Scientist: An arginine sits in a loop rich in proline and glycine on our target, large ribosomal subunit protein uL30. The binder is a nanobody, numbered sequentially along its chain.

The target sequence is: MTYLVIRVRSDRGVTKKIRDTMAMLNLTKVNHAVLVPKNPSYDGMLQKVKDYVTWGEVETDTISALIRERGKMMGDRPVTDSDVKSNSDHSSIDSLSKAISSGESTTKDVEGMKPVFRLHPPRGSKGWGGIKRAYSVGGALGFRDEGISELAARMF

The starting binder is: EVQLVESGGGLVQPGRSLTLSCAASGFISRDSVLGWYRQAPGKQRELVALIVKSLIVYADSVKGRFTISRDNAKNSIYLQMNSLRPEDTALYYCAKDRYDDPLGRDDLLFYWGQGTQVTVSS

This is the structural model for those sequences.
């Protein structure tokens, strides 16, 4: 199982501990996103940075679209099925995405693929709304479960 | 300015189907964020389906019953609604992002249609 994690807030008022955790997640800029495994270690990191990110579990279709539309190889070239076939044990973006969805693989398994996805600010609203409140109470932050795929679609 | 006009709403019995259409007067491309939202009386507008590039997202309440599609040549978006239930009763709105419109100010907002009423009742 894999989370999509998207950075919502900038570095305003950020302690060193939070900034270091964001850097370990490769979430150094607003609207950047990463795919991380669902496990206790990443759950702990996400709780630490919960006031700066939003996240939720994603399925194969969302992961595949994310890689096809926003995935970059080193040199900022788009990721193709051929890149995945040549630089990993997977035959295509779709087979890689299935393995990521299940937690069997990560984007690191593709040699030369960048770990971060740069996304567009969310459409259908005026950028990020409610950046100081949790998603559960109408804001932008924290866990949003299946709502993450709807958000990602508005950011492609 | 893009105008969106929904059609195809009506009164239907539970279990039946409807197809909603949305005609856009302006630019639609593969990069456009397109969708259907609905608003029942006394409730907030909620997502039904979005389509952008290679991604389609459905609300859990409609997944498996509704299908969004588009025809870029006709500047049209569609929503096929099968196995309709009384809880699907709402005013249905078509939505399009403003980002790829060179005249669009506030490019992070949507264009919205006027809505088409769907009523599911026996």
């Amino acid at each position: 199982m894999t989370y999509l994690v998207i950075r919502v807030r900038s570095d305003r008022g950020v302690t060193k501990k939070i900034r270091d955790t964001m850097a370990m997640l490769n979430l150094t800029k607003v609207n950047h996103a990463v795919l991380v495994p669902k496990n206790p270690s990443y759950d702990g990191m996400l709780q630490k940075v919960k006031d700066y990110v939003t996240w939720g579990e994603v399925e194969t279709d969302t992961i595949s679209a994310l890689i096809r539309e926003r995935g970059k190889m080193m040199g900022d070239r788009p990721v193709t099925d051929s890149d995945v076939k040549s630089n990993s044990d997977h035959s295509s973006i779709d087979s890689l995405s299935k393995a990521i969805s299940s937690g069997e693989s990560t984007t690191k398994d593709v040699e030369g693929m960048k770990p971060v996805f740069r996304l567009h600010p969310p459409r259908g609203s005026k950028g990020w709304g409610g950046i100081k409140r949790a998603y559960s109470v109408g804001g932008a932050l924290g866990f949003r479960d299946e709502g993450i795929s709807e958000l990602a679609a508005r950011m492609f | 300015e893009v105008q969106l006009v929904e059609s195809g709403g009506g009164l239907v019995q539970p279990g039946r189907s409807l197809t909603l259409s949305c005609a856009a007067s302006g630019f639609i491309s593969r990069d456009s964020v397109l969708g259907w939202y609905r608003q029942a009386p006394g409730k907030q507008r909620e997502l039904v389906a979005l389509i952008v590039k290679s991604l389609i997202v459905y609300a859990d309440s409609v997944k498996g019953r509704f299908t969004i599609s588009r025809d870029n040549a006709k500047n049209s978006i569609y929503l096929q609604m099968n196995s309709l239930r009384p809880e699907d009763t709402a005013l249905y709105y078509c939505a399009k992002d403003r980002y790829d419109d060179p005249l669009g100010r506030d490019d992070l907002l949507f264009y919205w249609g006027q809505g088409t009423q769907v009523t599911v009742s026996s």

Colleague: Every structure and binding outcome here is predicted rather than measured. Each trial mutates the incumbent, the best design so far, and only improvements are carried forward.

Scientist: Is V33Q in the binder worth making?

Colleague: Probably not; binding is predicted to fall sharply. Val33 in CDR1 rests against the target's loop arginine, Arg123. Glutamine gives no reliable bound model, perhaps because this spot needs a nonpolar side chain.

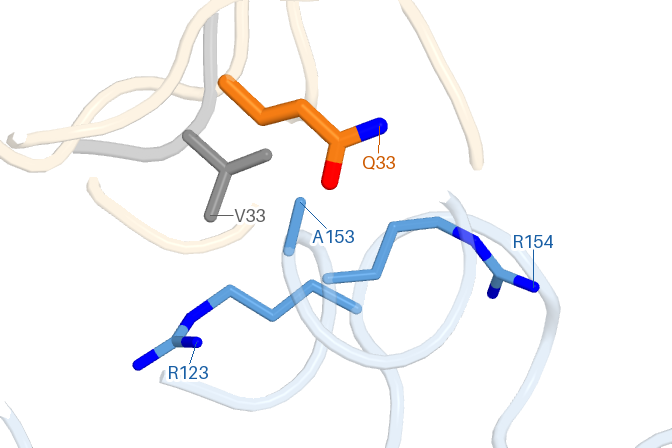
V33Q is shown with the old side chain gray, the new one orange, and target Arg123, Ala153 and Arg154 blue. Each close-up shows one of several predicted models, with close polar atoms joined by dashes; the text follows the consensus of the predictions, so the two can differ.

Scientist: Is the V33D and Y58V variant a stronger binder?

Colleague: No, it is predicted to be much weaker, with no clear placement. Aspartate puts a charge where valine packs, which may be costly even near target Arg123. Binder Tyr58 has no steady target contact, but its replacement could also contribute.

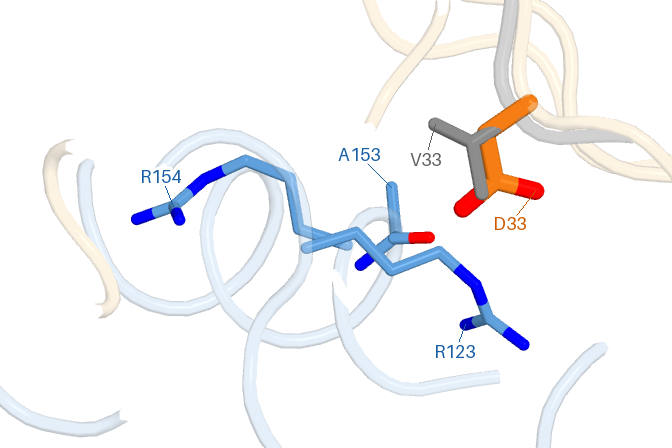
V33D is overlaid on the earlier pose beside target Arg123, Ala153 and Arg154.

Scientist: Any binding penalty from V52I with L108D?

Colleague: Yes, a large predicted one, and the complex becomes uncertain. Val52 in CDR2 touches target Ala153 and Phe156. Leu108 in CDR3 lies against target Pro121 and Lys126, its backbone hydrogen bonding to Gly124 and Ser125. Either mutation could be responsible.

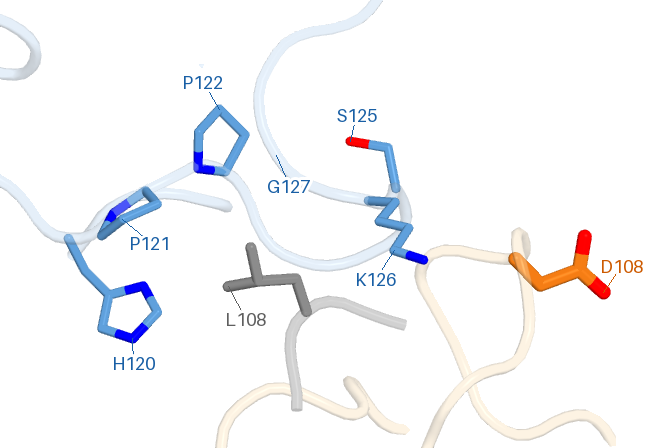
L108D is overlaid on the earlier pose near target Pro121, Ser125 and Lys126.

Scientist: After L55H, does binding go down?

Colleague: Yes, steeply in the prediction. Leu55 in CDR2 nestles among target Thr62, Ala65, Ala153 and Phe156. Histidine yields no dependable pose; its polar ring probably suits this largely nonpolar patch poorly.

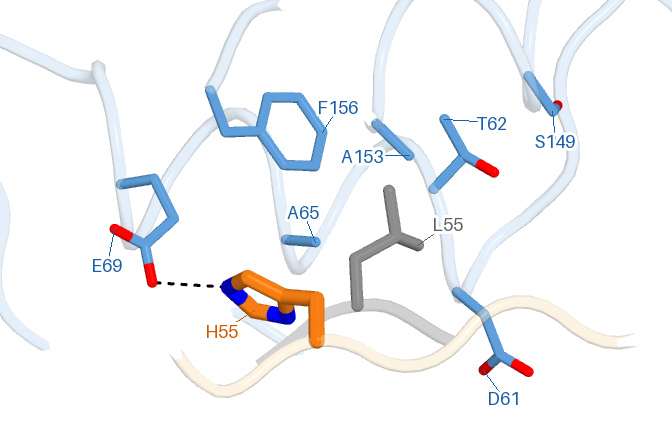
L55H is shown among target Thr62, Ala65, Ala153 and Phe156.

Scientist: Does L55V make the binder stick better?

Colleague: No, predicted binding worsens, again without a clear pose, though less than with histidine. Valine stays nonpolar but may be too short to span the patch.

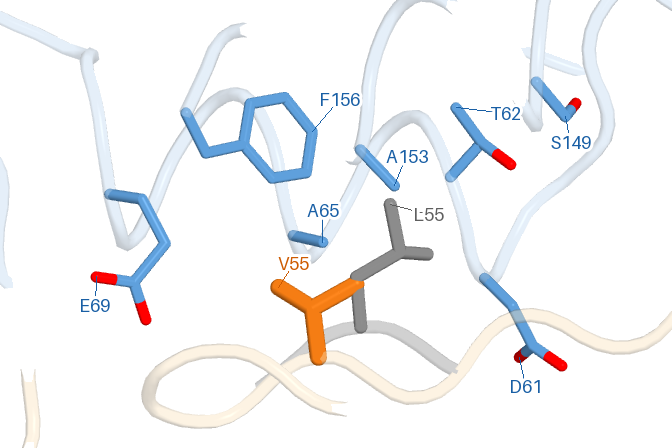
L55V is shown among target Thr62, Ala65, Ala153 and Phe156.

Scientist: With Y99R and L109Y, would you call the binder stronger or weaker?

Colleague: Much stronger by prediction, making this the incumbent. In CDR3, position 99 trades packing against target His120 for a hydrogen bond to the backbone of Phe156. That residue ends the target chain, so its carboxylate might attract arginine despite the nearby positive Arg123. Binder Tyr109 keeps leucine's contact with target Lys126 but not Ser125, and binder Val33 leaves Arg123. Neither mutation can take sole credit.

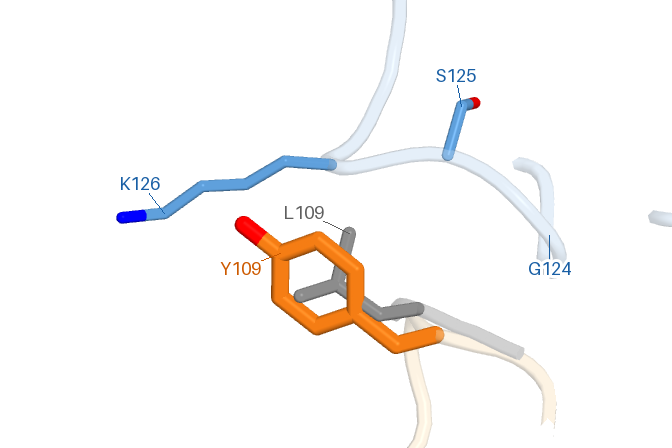
L109Y is shown beside target Gly124, Ser125 and Lys126.

Scientist: Is V52Y worth adding?

Colleague: Probably, yes. A gain is predicted, and it joins the incumbent. Valine touches target Ala153 and Phe156; tyrosine keeps Phe156 and both packs against and hydrogen bonds to Glu69. That reach seems to outweigh two losses: binder Leu55 parts from Phe156, and binder Asp97 gives up its packing and salt bridge with Arg123.

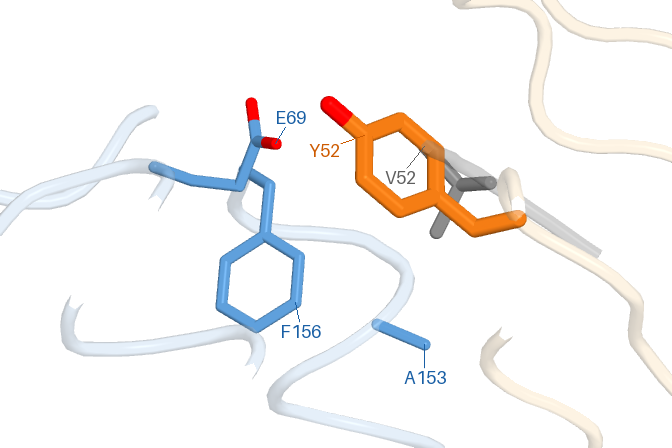
V52Y is shown with target Glu69, Ala153 and Phe156.

Scientist: Is the L108E variant stronger?

Colleague: No, it is modelled as far weaker. Glutamate keeps backbone bonds to target Gly124 and Ser125 and bonds to Gly127, but loses the Pro121 packing and the backbone bond to Lys126. Binder Arg99 also releases Phe156. New links from binder Asp106 to target His120 and Arg123 apparently cannot compensate.

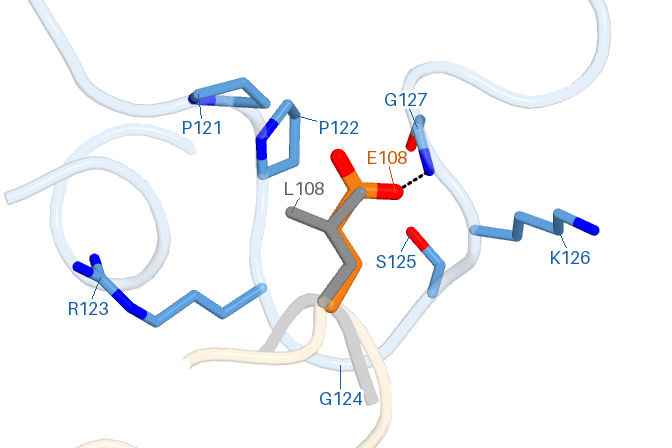
L108E is shown along the target loop from Pro121 to Gly127.

Scientist: Any penalty from F110L?

Colleague: Yes, a heavy one is expected, with no trustworthy pose. The incumbent's Phe110 in CDR3 lies against target Arg123, Gly124 and Arg154. A flat aromatic ring can pack against arginines in a way leucine probably cannot match.

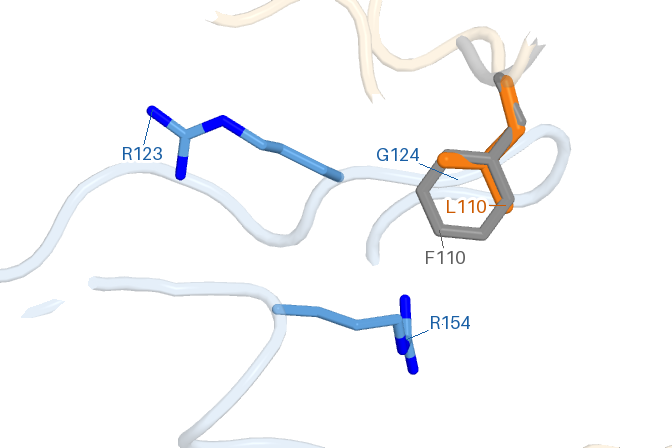
F110L is shown with target Arg123, Gly124 and Arg154.

Scientist: Does binding drop after L108R?

Colleague: Yes, predicted binding drops greatly, and the placement is uncertain. Leucine's nonpolar contact with target Pro121 and Lys126 may be hard to replace with a charge of either sign.

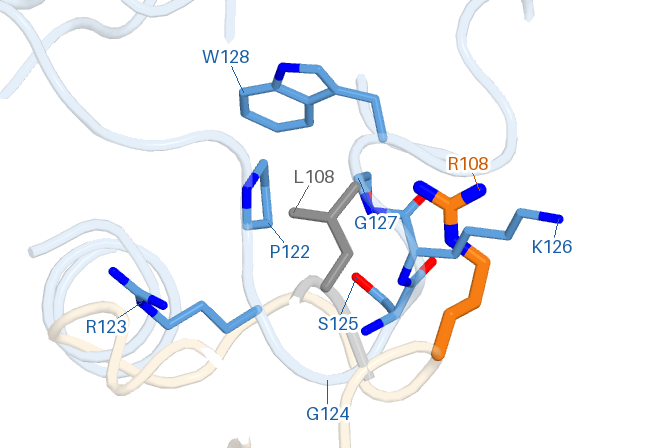
L108R is overlaid on the earlier pose along target Pro122 to Trp128.

Scientist: Do L108I and F110Q together improve the grip?

Colleague: No, computed binding is much worse, with no settled complex. Isoleucine changes the shape facing target Pro121, while glutamine removes the ring against Arg123 and Arg154. Their effects cannot be separated here.

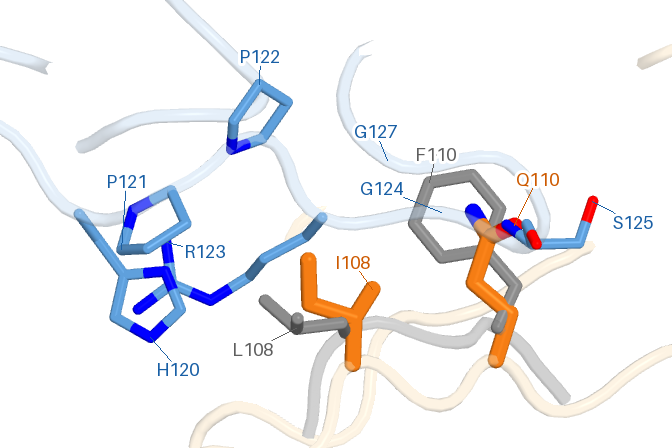
L108I and F110Q are shown near target Pro121, Arg123 and Gly124.

Scientist: Stronger or weaker with Y52A and R99W?

Colleague: Far weaker, the prediction says, and no reliable pose emerges. Alanine lacks tyrosine's reach to target Glu69, and tryptophan replaces the arginine that bonds to Phe156. Either loss could matter.

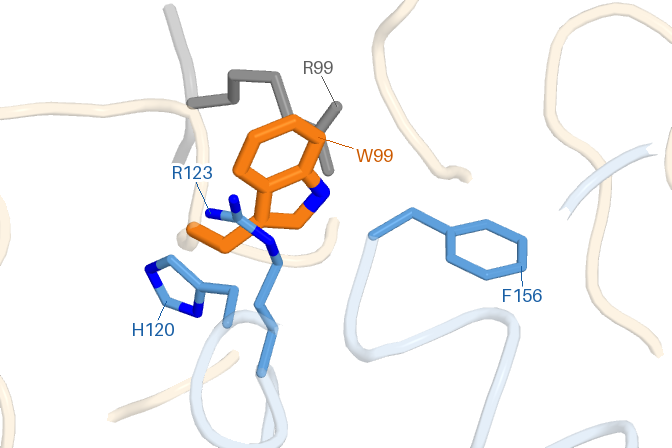
R99W is overlaid on the earlier pose near target His120, Arg123 and Phe156.

Scientist: Would V33L be worthwhile?

Colleague: Probably, yes. Binding is predicted to rise, and this becomes the incumbent. Binder Val33 by now only grazes target Ala153, whereas leucine reaches Arg154. Binder Asp97 regains packing against Arg123, though Leu55 loses its contact with Ala153. Extra length seems useful here provided it is nonpolar.

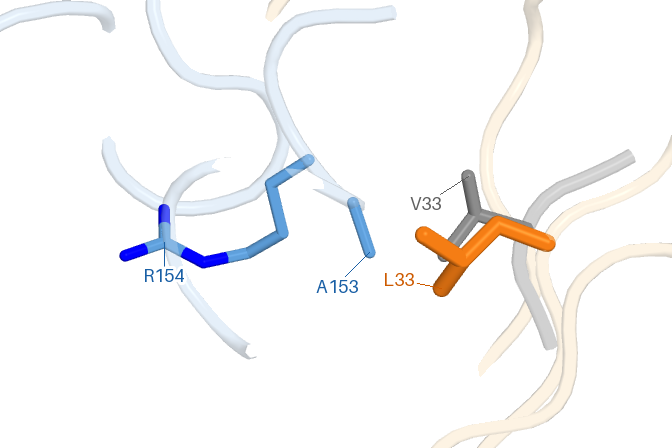
V33L is shown beside target Ala153 and Arg154.

Scientist: Does R99F give a stronger binder?

Colleague: No, a far weaker one is predicted. Binder Arg99 leans on target Arg123 and hydrogen bonds to the Phe156 backbone. Phenylalanine's ring cannot donate that bond and finds no lasting contact, suggesting that arginine's interactions outweigh the like charges.

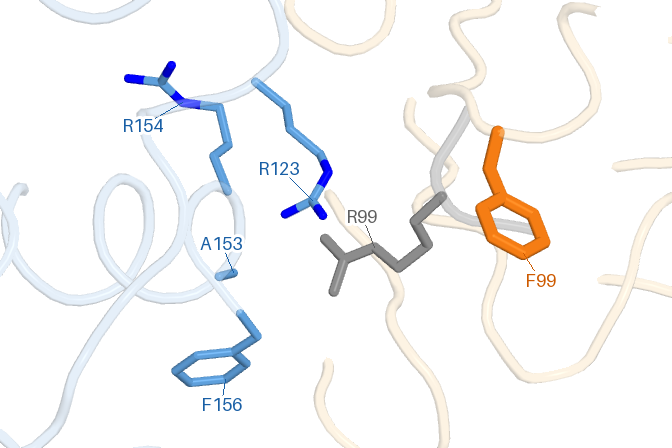
R99F is shown with target Arg123, Arg154 and Phe156.

Scientist: Does F110A carry a penalty?

Colleague: Yes, a large computed penalty. Alanine loses target Arg123 and Arg154 and only brushes Gly124. Binder Leu108 also loses its packing against Pro121 and Lys126 and its backbone bond to Gly124, so the ring may hold this stretch of CDR3 in place.

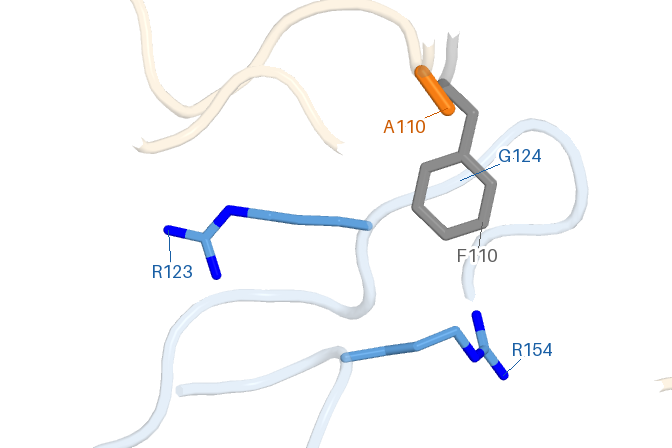
F110A is shown with target Arg123, Gly124 and Arg154.

Scientist: After V57Y, does binding go down?

Colleague: Yes, it is predicted to. Tyrosine keeps this CDR2 valine's contacts with target Ser149 and Glu150, adds Ala153 and hydrogen bonds to Thr62. But binder Phe110 loses Arg154, so the added bulk may shift the binder at a net cost.

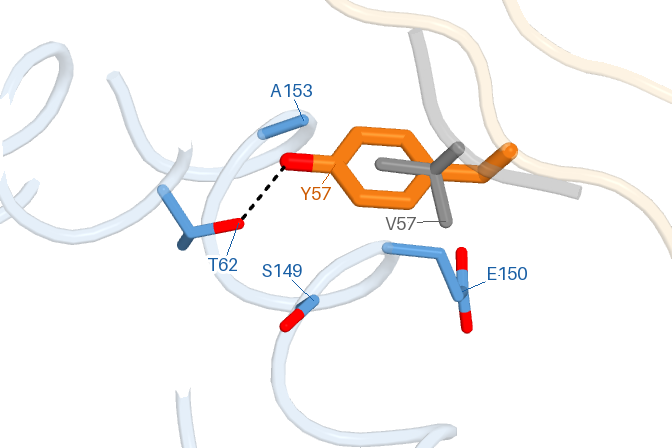
V57Y is shown with target Thr62, Ser149, Glu150 and Ala153.

Scientist: Does D107E help the binder stick?

Colleague: No, predicted binding stays about level, so the incumbent stands. Asp107 in CDR3 hydrogen bonds to target His120 and forms a salt bridge with Arg123. Glutamate keeps only the His120 bond; the contacts do not explain why that costs so little.

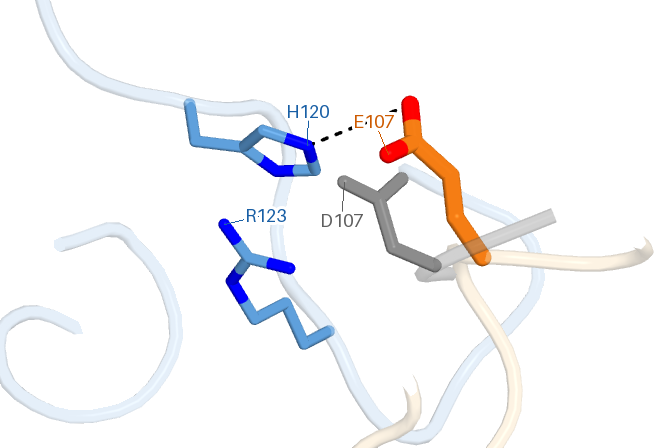
D107E is shown beside target His120 and Arg123.

Scientist: Which design is best overall?

Colleague: The one carrying V33L, V52Y, Y99R and L109Y. It is predicted to bind far better than the start, with a confidently modelled interface.

Its sequence is: EVQLVESGGGLVQPGRSLTLSCAASGFISRDSLLGWYRQAPGKQRELVALIYKSLIVYADSVKGRFTISRDNAKNSIYLQMNSLRPEDTALYYCAKDRRDDPLGRDDLYFYWGQGTQVTVSS

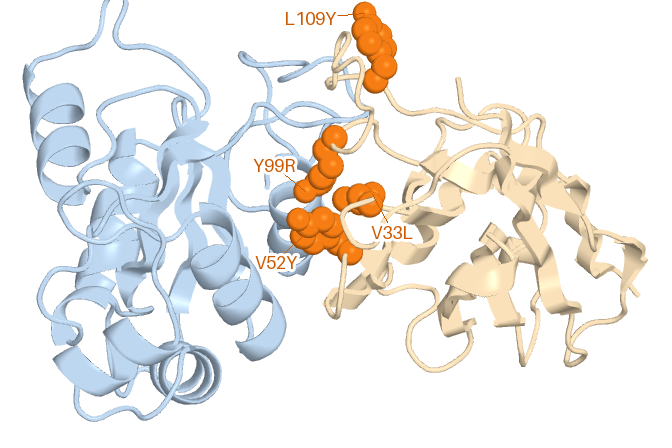
The final complex shows the target in pale blue and the binder in pale orange, with side chains that differ from the start as orange spheres.

Scientist: What does this target want from a binder?

Colleague: The predictions favor a CDR3 fitted along the target loop, with aromatic Phe110 against target Arg123 and Arg154, and Leu108 against Pro121 and Lys126 while its backbone bonds to Gly124. They also favor binder Arg99 and Tyr52 as hydrogen bond donors to the target's Phe156 backbone and Glu69, respectively. Binder Tyr109 touches Lys126, though its separate value is unknown.

Against the target helices, they prefer nonpolar side chains of fitting size: leucine at binder positions 33 and 55, and valine at 57. Position 107 accepts either acidic residue. They argue against polar residues at 33 or 55, shortening 55, charge at 108, an aromatic ring at 57 or 99, and removing the ring at 110.